# Interface mutations in a minibinder designed against SdpR

The binder covers a mostly helical surface of SdpR, a bacterial transcriptional repressor. Segments near both ends of the target chain form this surface, which mixes nonpolar side chains with polar and charged ones.

Target sequence: MKFNPVLFAKAIADETRQKIMSECCCCWLSVGEIVEKMNVSQPTVSHHLAILREAGLVNVREEGKQTFYSLNQENITVCCGELMLKFAPEEEATKTVLKVINQ

Starting binder, 90 residues: MRYEDLTPEEKEAYDILREAAERRGYPEVLSASKSISNFIILFAIMLLIAIIYEAFKGKTPEEIAEKLSGLSEKEREIILAFMDLVLKYE

Here is the predicted structure of the unmutated complex.
């Protein structure tokens, strides 16, 4: 899939979405668990998760009637690296991120 | 690299990120961003802080070990590399 910098920018630009990504950075959380952590309504959490899922920034796993989410660490790394490569190709931070991608 | 040198898609992405930085009050990013490259690097670093570093901030060594134990080897490598990058960017 071709990197879409506008889709990525829109997905990460929101503070609530950044917090959701941080909460599920290293673990699988249900929508209810995310609501408990976020102090926002369930419809709001579900809205943000749909945006993150559309951008490919969360992994989704359905188990029974529940849906679980975790941060797609590899894809956020790739998208960050693509953004940095487009705008700052010669910077050392860009080179560091590209090494993490295992190129 | 100048704004006028960007493609329309690149301009749109840049404008979105710039607006987000202004809304969030990221003064270091805004004040240091005399170039597109500097802005993007600083924004990426602040994004990594907000997402990854914050997931571990204030945790005990036992809590950190628990978080890392649920990750694959590749995932742990990514997290540690990003934490190292954040700490080096001064």
């Amino acid at each position: 899939m071709k990197f879409n910098p506008v889709l990525f920018a829109k997905a990460i630009a929101d503070e609530t979405r950044q917090k959701i990504m941080s909460e599920c950075c290293c673990c699988w959380l249900s929508v209810g668990e995310i609501v408990e952590k976020m102090n926002v309504s369930q419809p709001t959490v579900s809205h943000h998760l749909a945006i993150l899922r559309e951008a490919g920034l969360v992994n989704v796993r359905e188990e029974g009637k529940q849906t679980f989410y975790s941060l797609n660490q590899e894809n956020i790394t790739v998208c960050c690296g693509e953004l940095m490569l487009k705008f700052a190709p010669e910077e050392e931070a860009t080179k560091t991120v590209l090494k993490v991608i295992n190129q | 690299m100048r704004y006028e040198d960007l493609t329309p898609e690149e301009k749109e992405a840049y404008d979105i990120l710039r607006e987000a930085a202004e809304r969030r009050g990221y003064p270091e990013v805004l004040s240091a961003s005399k170039s597109i490259s500097n802005f993007i690097i600083l924004f990426a670093i602040m994004l990594l802080i907000a997402i990854i570093y914050e997931a571990f901030k204030g945790k005990t060594p036992e809590e950190i070990a628990e978080k890392l134990s649920g990750l694959s080897e590749k995932e742990r490598e990514i997290i540690l590399a990003f934490m190292d990058l954040v700490l080096k960017y001064e």

Each step introduces mutations into the parent, meaning the best binder so far, and is judged against it. All structures and effects described here are model predictions that have not been checked by experiment.

## The central helix and its surroundings

Step 1 combines M1Q and L47F. In the parent, M1 rests on target F87, while L47, on the binder's central helix 3, meets target I12 and Q18. The variant ranks better and becomes the parent. F47 keeps both partners and also reaches target M21 and C80, whereas Q1 only grazes the surface. The ring plausibly fills a largely nonpolar hollow more completely, although the two mutations are not separated.

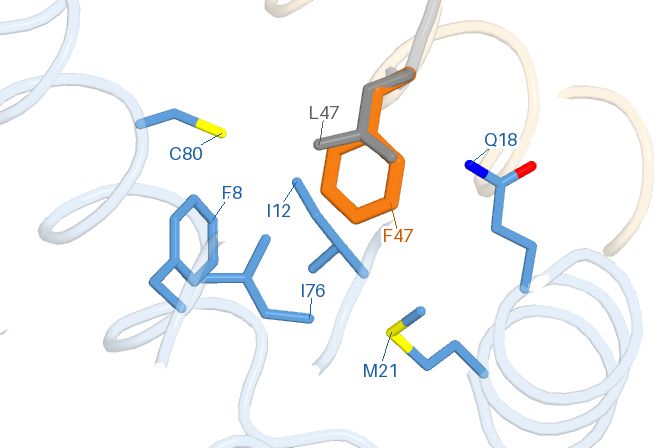
Binder mutation L47F, with the old side chain in gray, the new one in orange, and target F8, I12, Q18, M21, I76 and C80 in blue. Each close-up shows one of several predicted models, with close polar atoms joined by dashes; the description keeps to bonds found in a majority of the models.

Step 2 replaces two glutamates through E28K and E54N. The first has no lasting target contact, and the second just brushes target S22. Predicted affinity increases, and both mutations are kept. Neither new residue gains a partner, but binder Y14, I51 and A55 pick up target F87, Q18 and S22, respectively. Direct contacts do not explain the gain; altered charge may contribute.

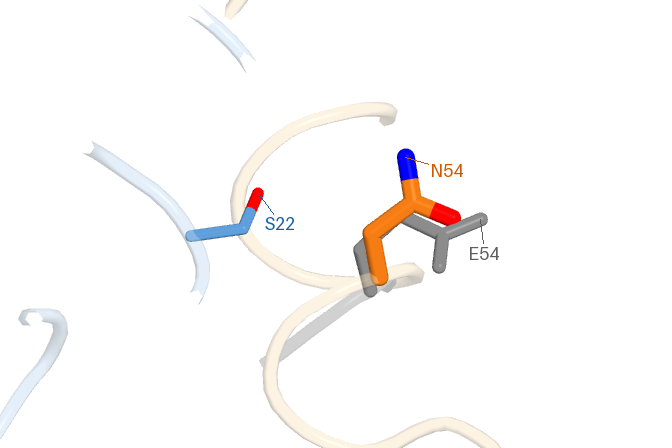
Binder mutation E54N beside target S22.

Step 3 pairs Q1T with I51D. Binder Q1 grazes target F87, while I51 lies against target Q18 and M21 and hydrogen-bonds to S22 through its own backbone. The predicted effect is strongly negative, so the parent stays. T1 behaves much like Q1, but D51 trades the isoleucine's contacts for target C25. Placing a carboxylate where a nonpolar group covered methionine is the likely cost.

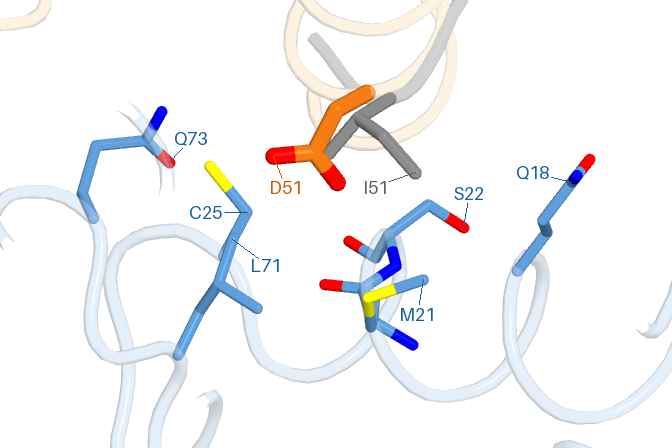
Binder mutation I51D near target Q18, M21, S22 and C25.

Step 4 introduces R24W, S37V and A55T. Binder R24 skims target E15, S37 touches target A88 and hydrogen-bonds to the F87 backbone, and A55 sits on target S22 and C25. The combination ranks far worse and is discarded. W24 spreads over target A13, D14, E15 and Q18, and T55 bonds to the target S22 backbone. However, V37 cannot make the serine's hydrogen bond, and binder I51 loses target Q18 and M21. The added bulk may unseat the central helix.

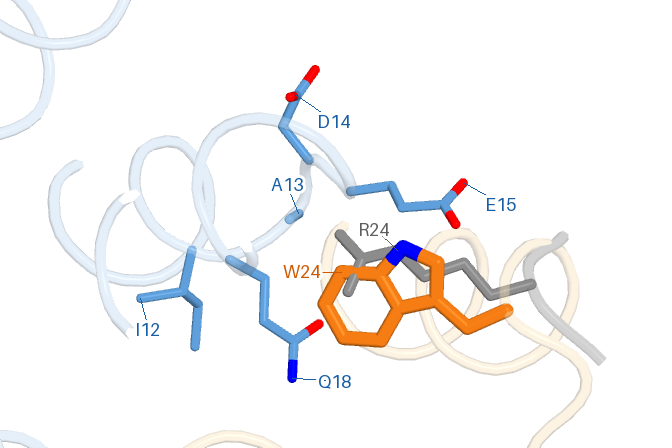
Binder mutation R24W with target I12, A13, D14, E15 and Q18.

Step 5 makes L6P, at a loop residue touching target F87, and A55L, at the alanine against target S22 and C25. The pair is predicted to diminish binding greatly and is not retained. P6 contacts target K86 and F87, L55 moves to target C26, and binder F47 loses target I76. Leucine may be too large here, though proline could also distort the loop.

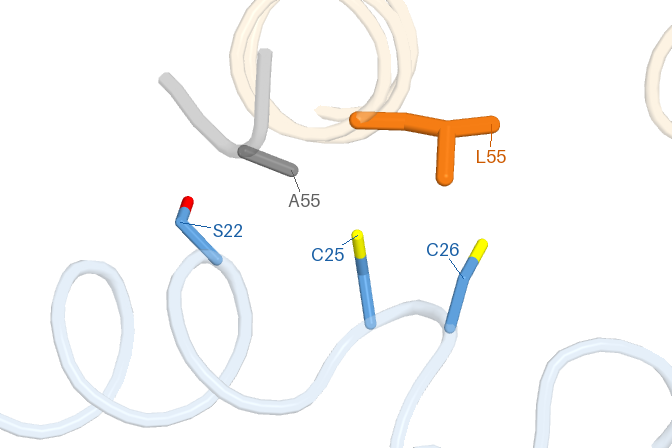
Binder mutation A55L beside target S22, C25 and C26.

Step 6 brings together E9S, E12V and A55T. The glutamates lie on target P5 and V6, respectively, and the alanine on target S22 and C25. Predicted affinity decreases sharply, leaving the parent in place. S9 makes only glancing contact, V12 keeps target V6, and T55 shifts to target C25 and C26, while packing thins along helix 3. Every variant enlarging position 55 fares badly, which suggests limited room, although none changes it alone.

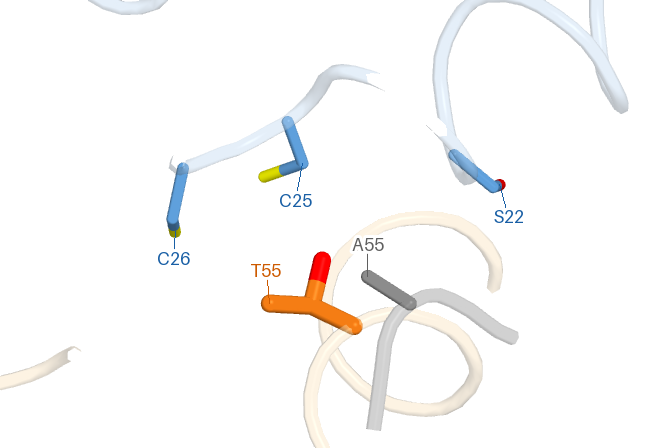
Binder mutation A55T beside target S22, C25 and C26.

## The flanking helices

Step 7 applies E10M and A13Y to helix 1, where binder E10 contacts target K86 and F87 and binder A13 contacts target P5 and V6. The variant ranks far worse and is dropped. No reliable bound arrangement emerges, so new contacts cannot be assigned. One possibility is that tyrosine does not fit the space occupied by alanine.

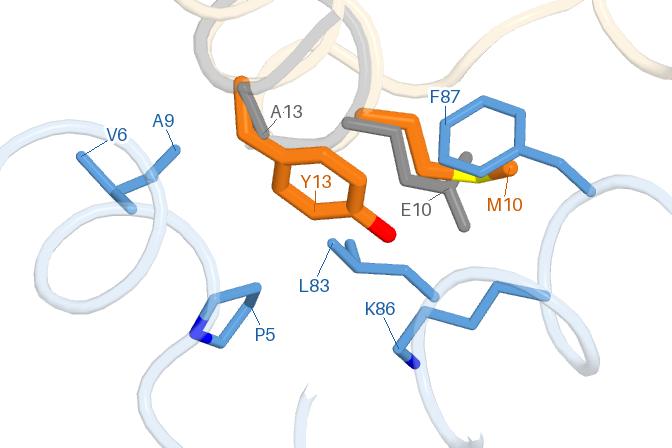
Binder mutations A13Y and E10M with target P5, V6, A9, L83, K86 and F87.

Step 8 combines A44I in helix 3 with I78L and F82K in helix 5. Beforehand, A44 touches target C80 and M84, I78 touches target T77 and V100, and F82 touches target T77 and V97. The set is predicted to boost binding greatly, and all three mutations enter the parent. I44 adds target L83, and L78 lies along target Q73, E74 and T77. K82 leans on target I76 and hydrogen-bonds to T77 and to both the side chain and backbone of Q73. Fuller nonpolar packing and a donor suited to these polar groups could both contribute; their shares are unknown.

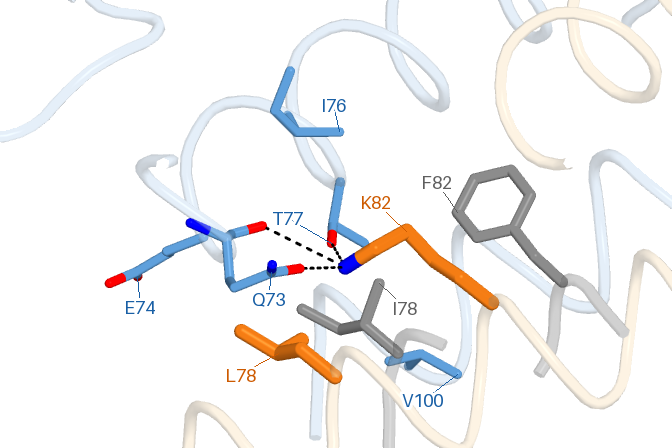
Binder mutations I78L and F82K near target Q73, E74, I76, T77 and V100, with the old binder superimposed on the new pose.

Step 9 tests K57P and Y89F. Binder K57 is a loop residue with no persistent partner, while Y89 rests on target A93. These changes are expected to hurt and are not adopted. Neither new residue holds a target contact, though binder L85 gains target V97. The cost could come from the lost A93 contact or from proline constraining the loop.

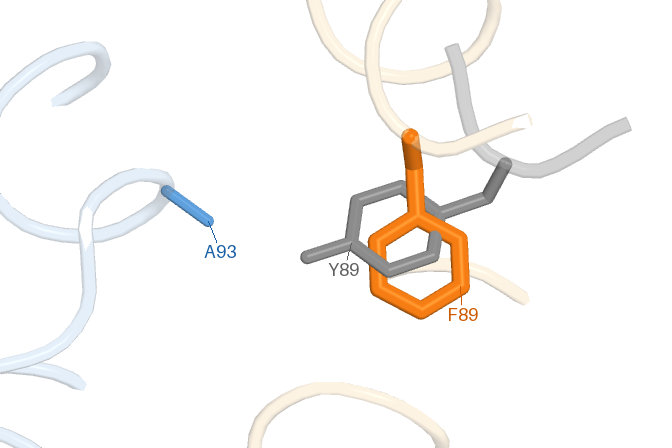
Binder mutation Y89F near target A93.

Step 10 introduces Q1I and L78N. Binder Q1 only brushes target K86 and F87, whereas L78 covers target Q73, E74 and T77. The result ranks worse, and the parent stands. I1 settles on target F87 and P89, and N78 keeps the leucine's neighbors, now hydrogen-bonding to T77. These contacts do not account for the decline, but removing water from an amide may cost more than its bond repays.

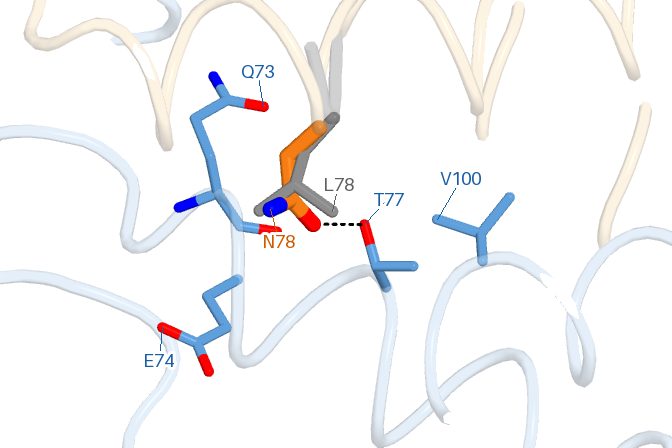
Binder mutation L78N with target Q73, E74, T77 and V100.

Step 11 makes K74R, E75D and Y89F. Binder K74 grazes target Q103, E75 touches target Q73, and Y89 touches target A93. The predicted effect is roughly neutral, and the parent is retained. R74 forms a salt bridge with target E74 and bonds to the V100 backbone, D75 keeps target Q73, and F89 again loses its partner. Either the new bonds offset that loss, or neither matters much and K57P explains step 9.

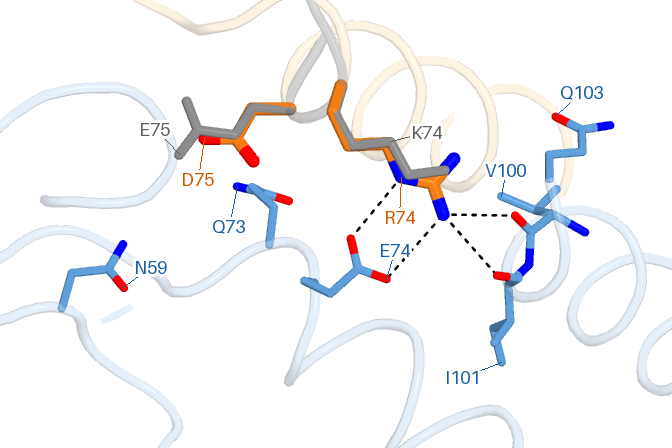
Binder mutations K74R and E75D near target Q73, E74, V100 and Q103.

## The nonpolar center and its rim

Step 12 combines E10T, R24K and F47Y. Binder E10 contacts target F87, R24 hydrogen-bonds to target Q18, and F47 nestles among target I12, Q18, M21, I76 and C80. Predicted affinity decreases, so the set is rejected. T10 keeps its partner, K24 loses the hydrogen bond, and Y47 no longer reaches target I76 or C80. A hydroxyl may be unwelcome in this hollow, though the other mutations could contribute.

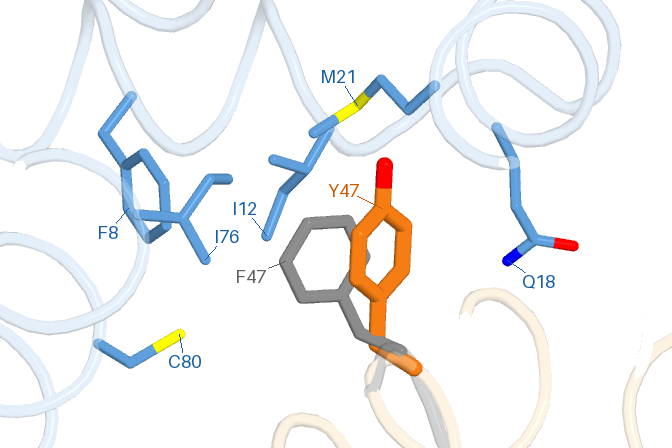
Binder mutation F47Y among target F8, I12, Q18, M21, I76 and C80.

Step 13 introduces R23M, I51G and L78K. Binder R23 bonds to the backbone of target A13, I51 covers target Q18, M21 and I76, and L78 meets target Q73, E74 and T77. The trio is expected to hurt severely and is set aside. The binder shifts, M23 and K78 lack stable contacts, and G51 offers only a backbone hydrogen bond to target S22. Losing side-chain contacts on three helices at once probably loosens the fit.

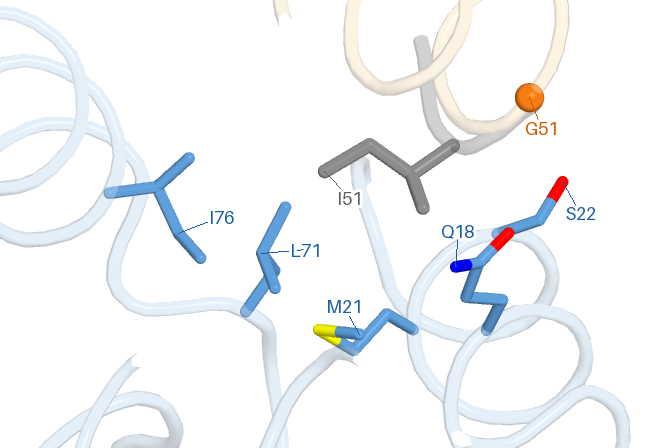
Binder mutation I51G with target Q18, M21, S22, L71 and I76.

Step 14 pairs L48R with E75Y. Binder L48 lightly touches target I76 and C80, and E75 rests on target Q73. The predicted effect is negative, and neither is kept. R48 meets target I76 and bonds to T77, while Y75 moves onto target E74 and T77. Binder F47 and I51 both lose target I76, suggesting that the new contacts displace more useful packing.

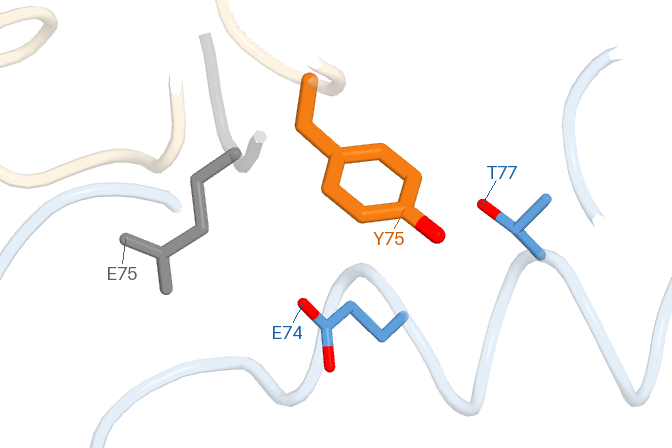
Binder mutation E75Y near target E74 and T77, with the old binder superimposed on the new pose.

Step 15 shortens two side chains through A20G and R24A. Binder A20 touches target A13, and R24 bonds to target Q18. The variant ranks about the same and does not replace the parent. G20 and A24 merely skim target A13 and E15, respectively, so the original contacts appear to contribute little.

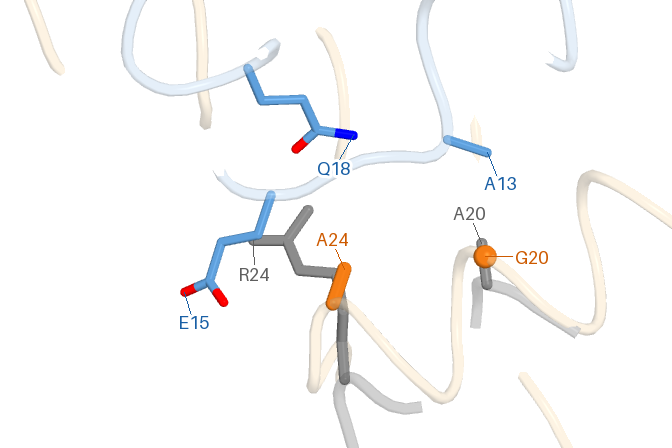
Binder mutations A20G and R24A with target A13, E15 and Q18.

Step 16 makes E10D, A13M and E75Y. Binder E10 touches target F87, A13 faces target P5 and V6, and E75 meets target Q73. The combination is predicted to diminish binding substantially and is discarded. D10 gains a salt bridge to target K86, Y75 stays on target Q73, and M13 extends to target A9, L83 and F87. Meanwhile, binder Y14, I44 and F47 lose target F87, L83 and Q18, respectively. Crowding at position 13 would fit this result and step 7, although both also alter position 10.

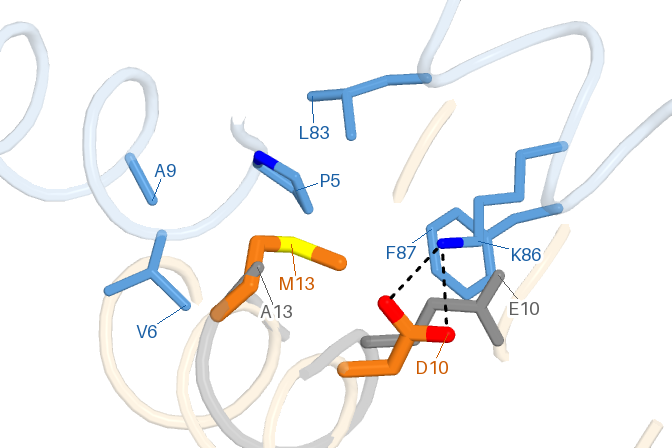
Binder mutations A13M and E10D with target P5, V6, A9, L83, K86 and F87.

## The interface as a whole

The best design comes from step 8 and ranks far better than the start. It carries M1Q, E28K, A44I, L47F, E54N, I78L and F82K.

Final sequence: QRYEDLTPEEKEAYDILREAAERRGYPKVLSASKSISNFIILFIIMFLIAIIYNAFKGKTPEEIAEKLSGLSEKERELILAKMDLVLKYE

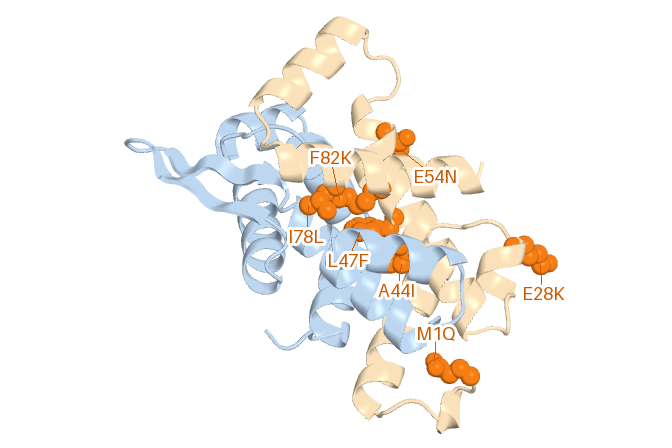
The final complex, with the target in pale blue, the binder in pale orange, and side chains that differ from the start as orange spheres.

The predictions favor a nonpolar face on binder helix 3, with I44 against target C80, L83 and M84, F47 between target I12, M21, I76 and C80, and I51 over target Q18, M21 and I76. On helix 5, they favor leucine at position 78 beside a lysine at 82 that hydrogen-bonds to target Q73 and T77. Alanine appears to suit binder position 13, facing target P5 and V6, and position 55, facing target C25. Binder positions 20, 24 and 74 seem more tolerant. Because mutations arrive in groups, each preference remains an inference.

The predictions disfavor bulk at binder positions 13 and 55, aspartate or glycine at 51, a hydroxyl on the ring at 47, and polar replacements at 78. Extra hydrogen bonds or salt bridges are not expected to help when they come at the expense of the central packing.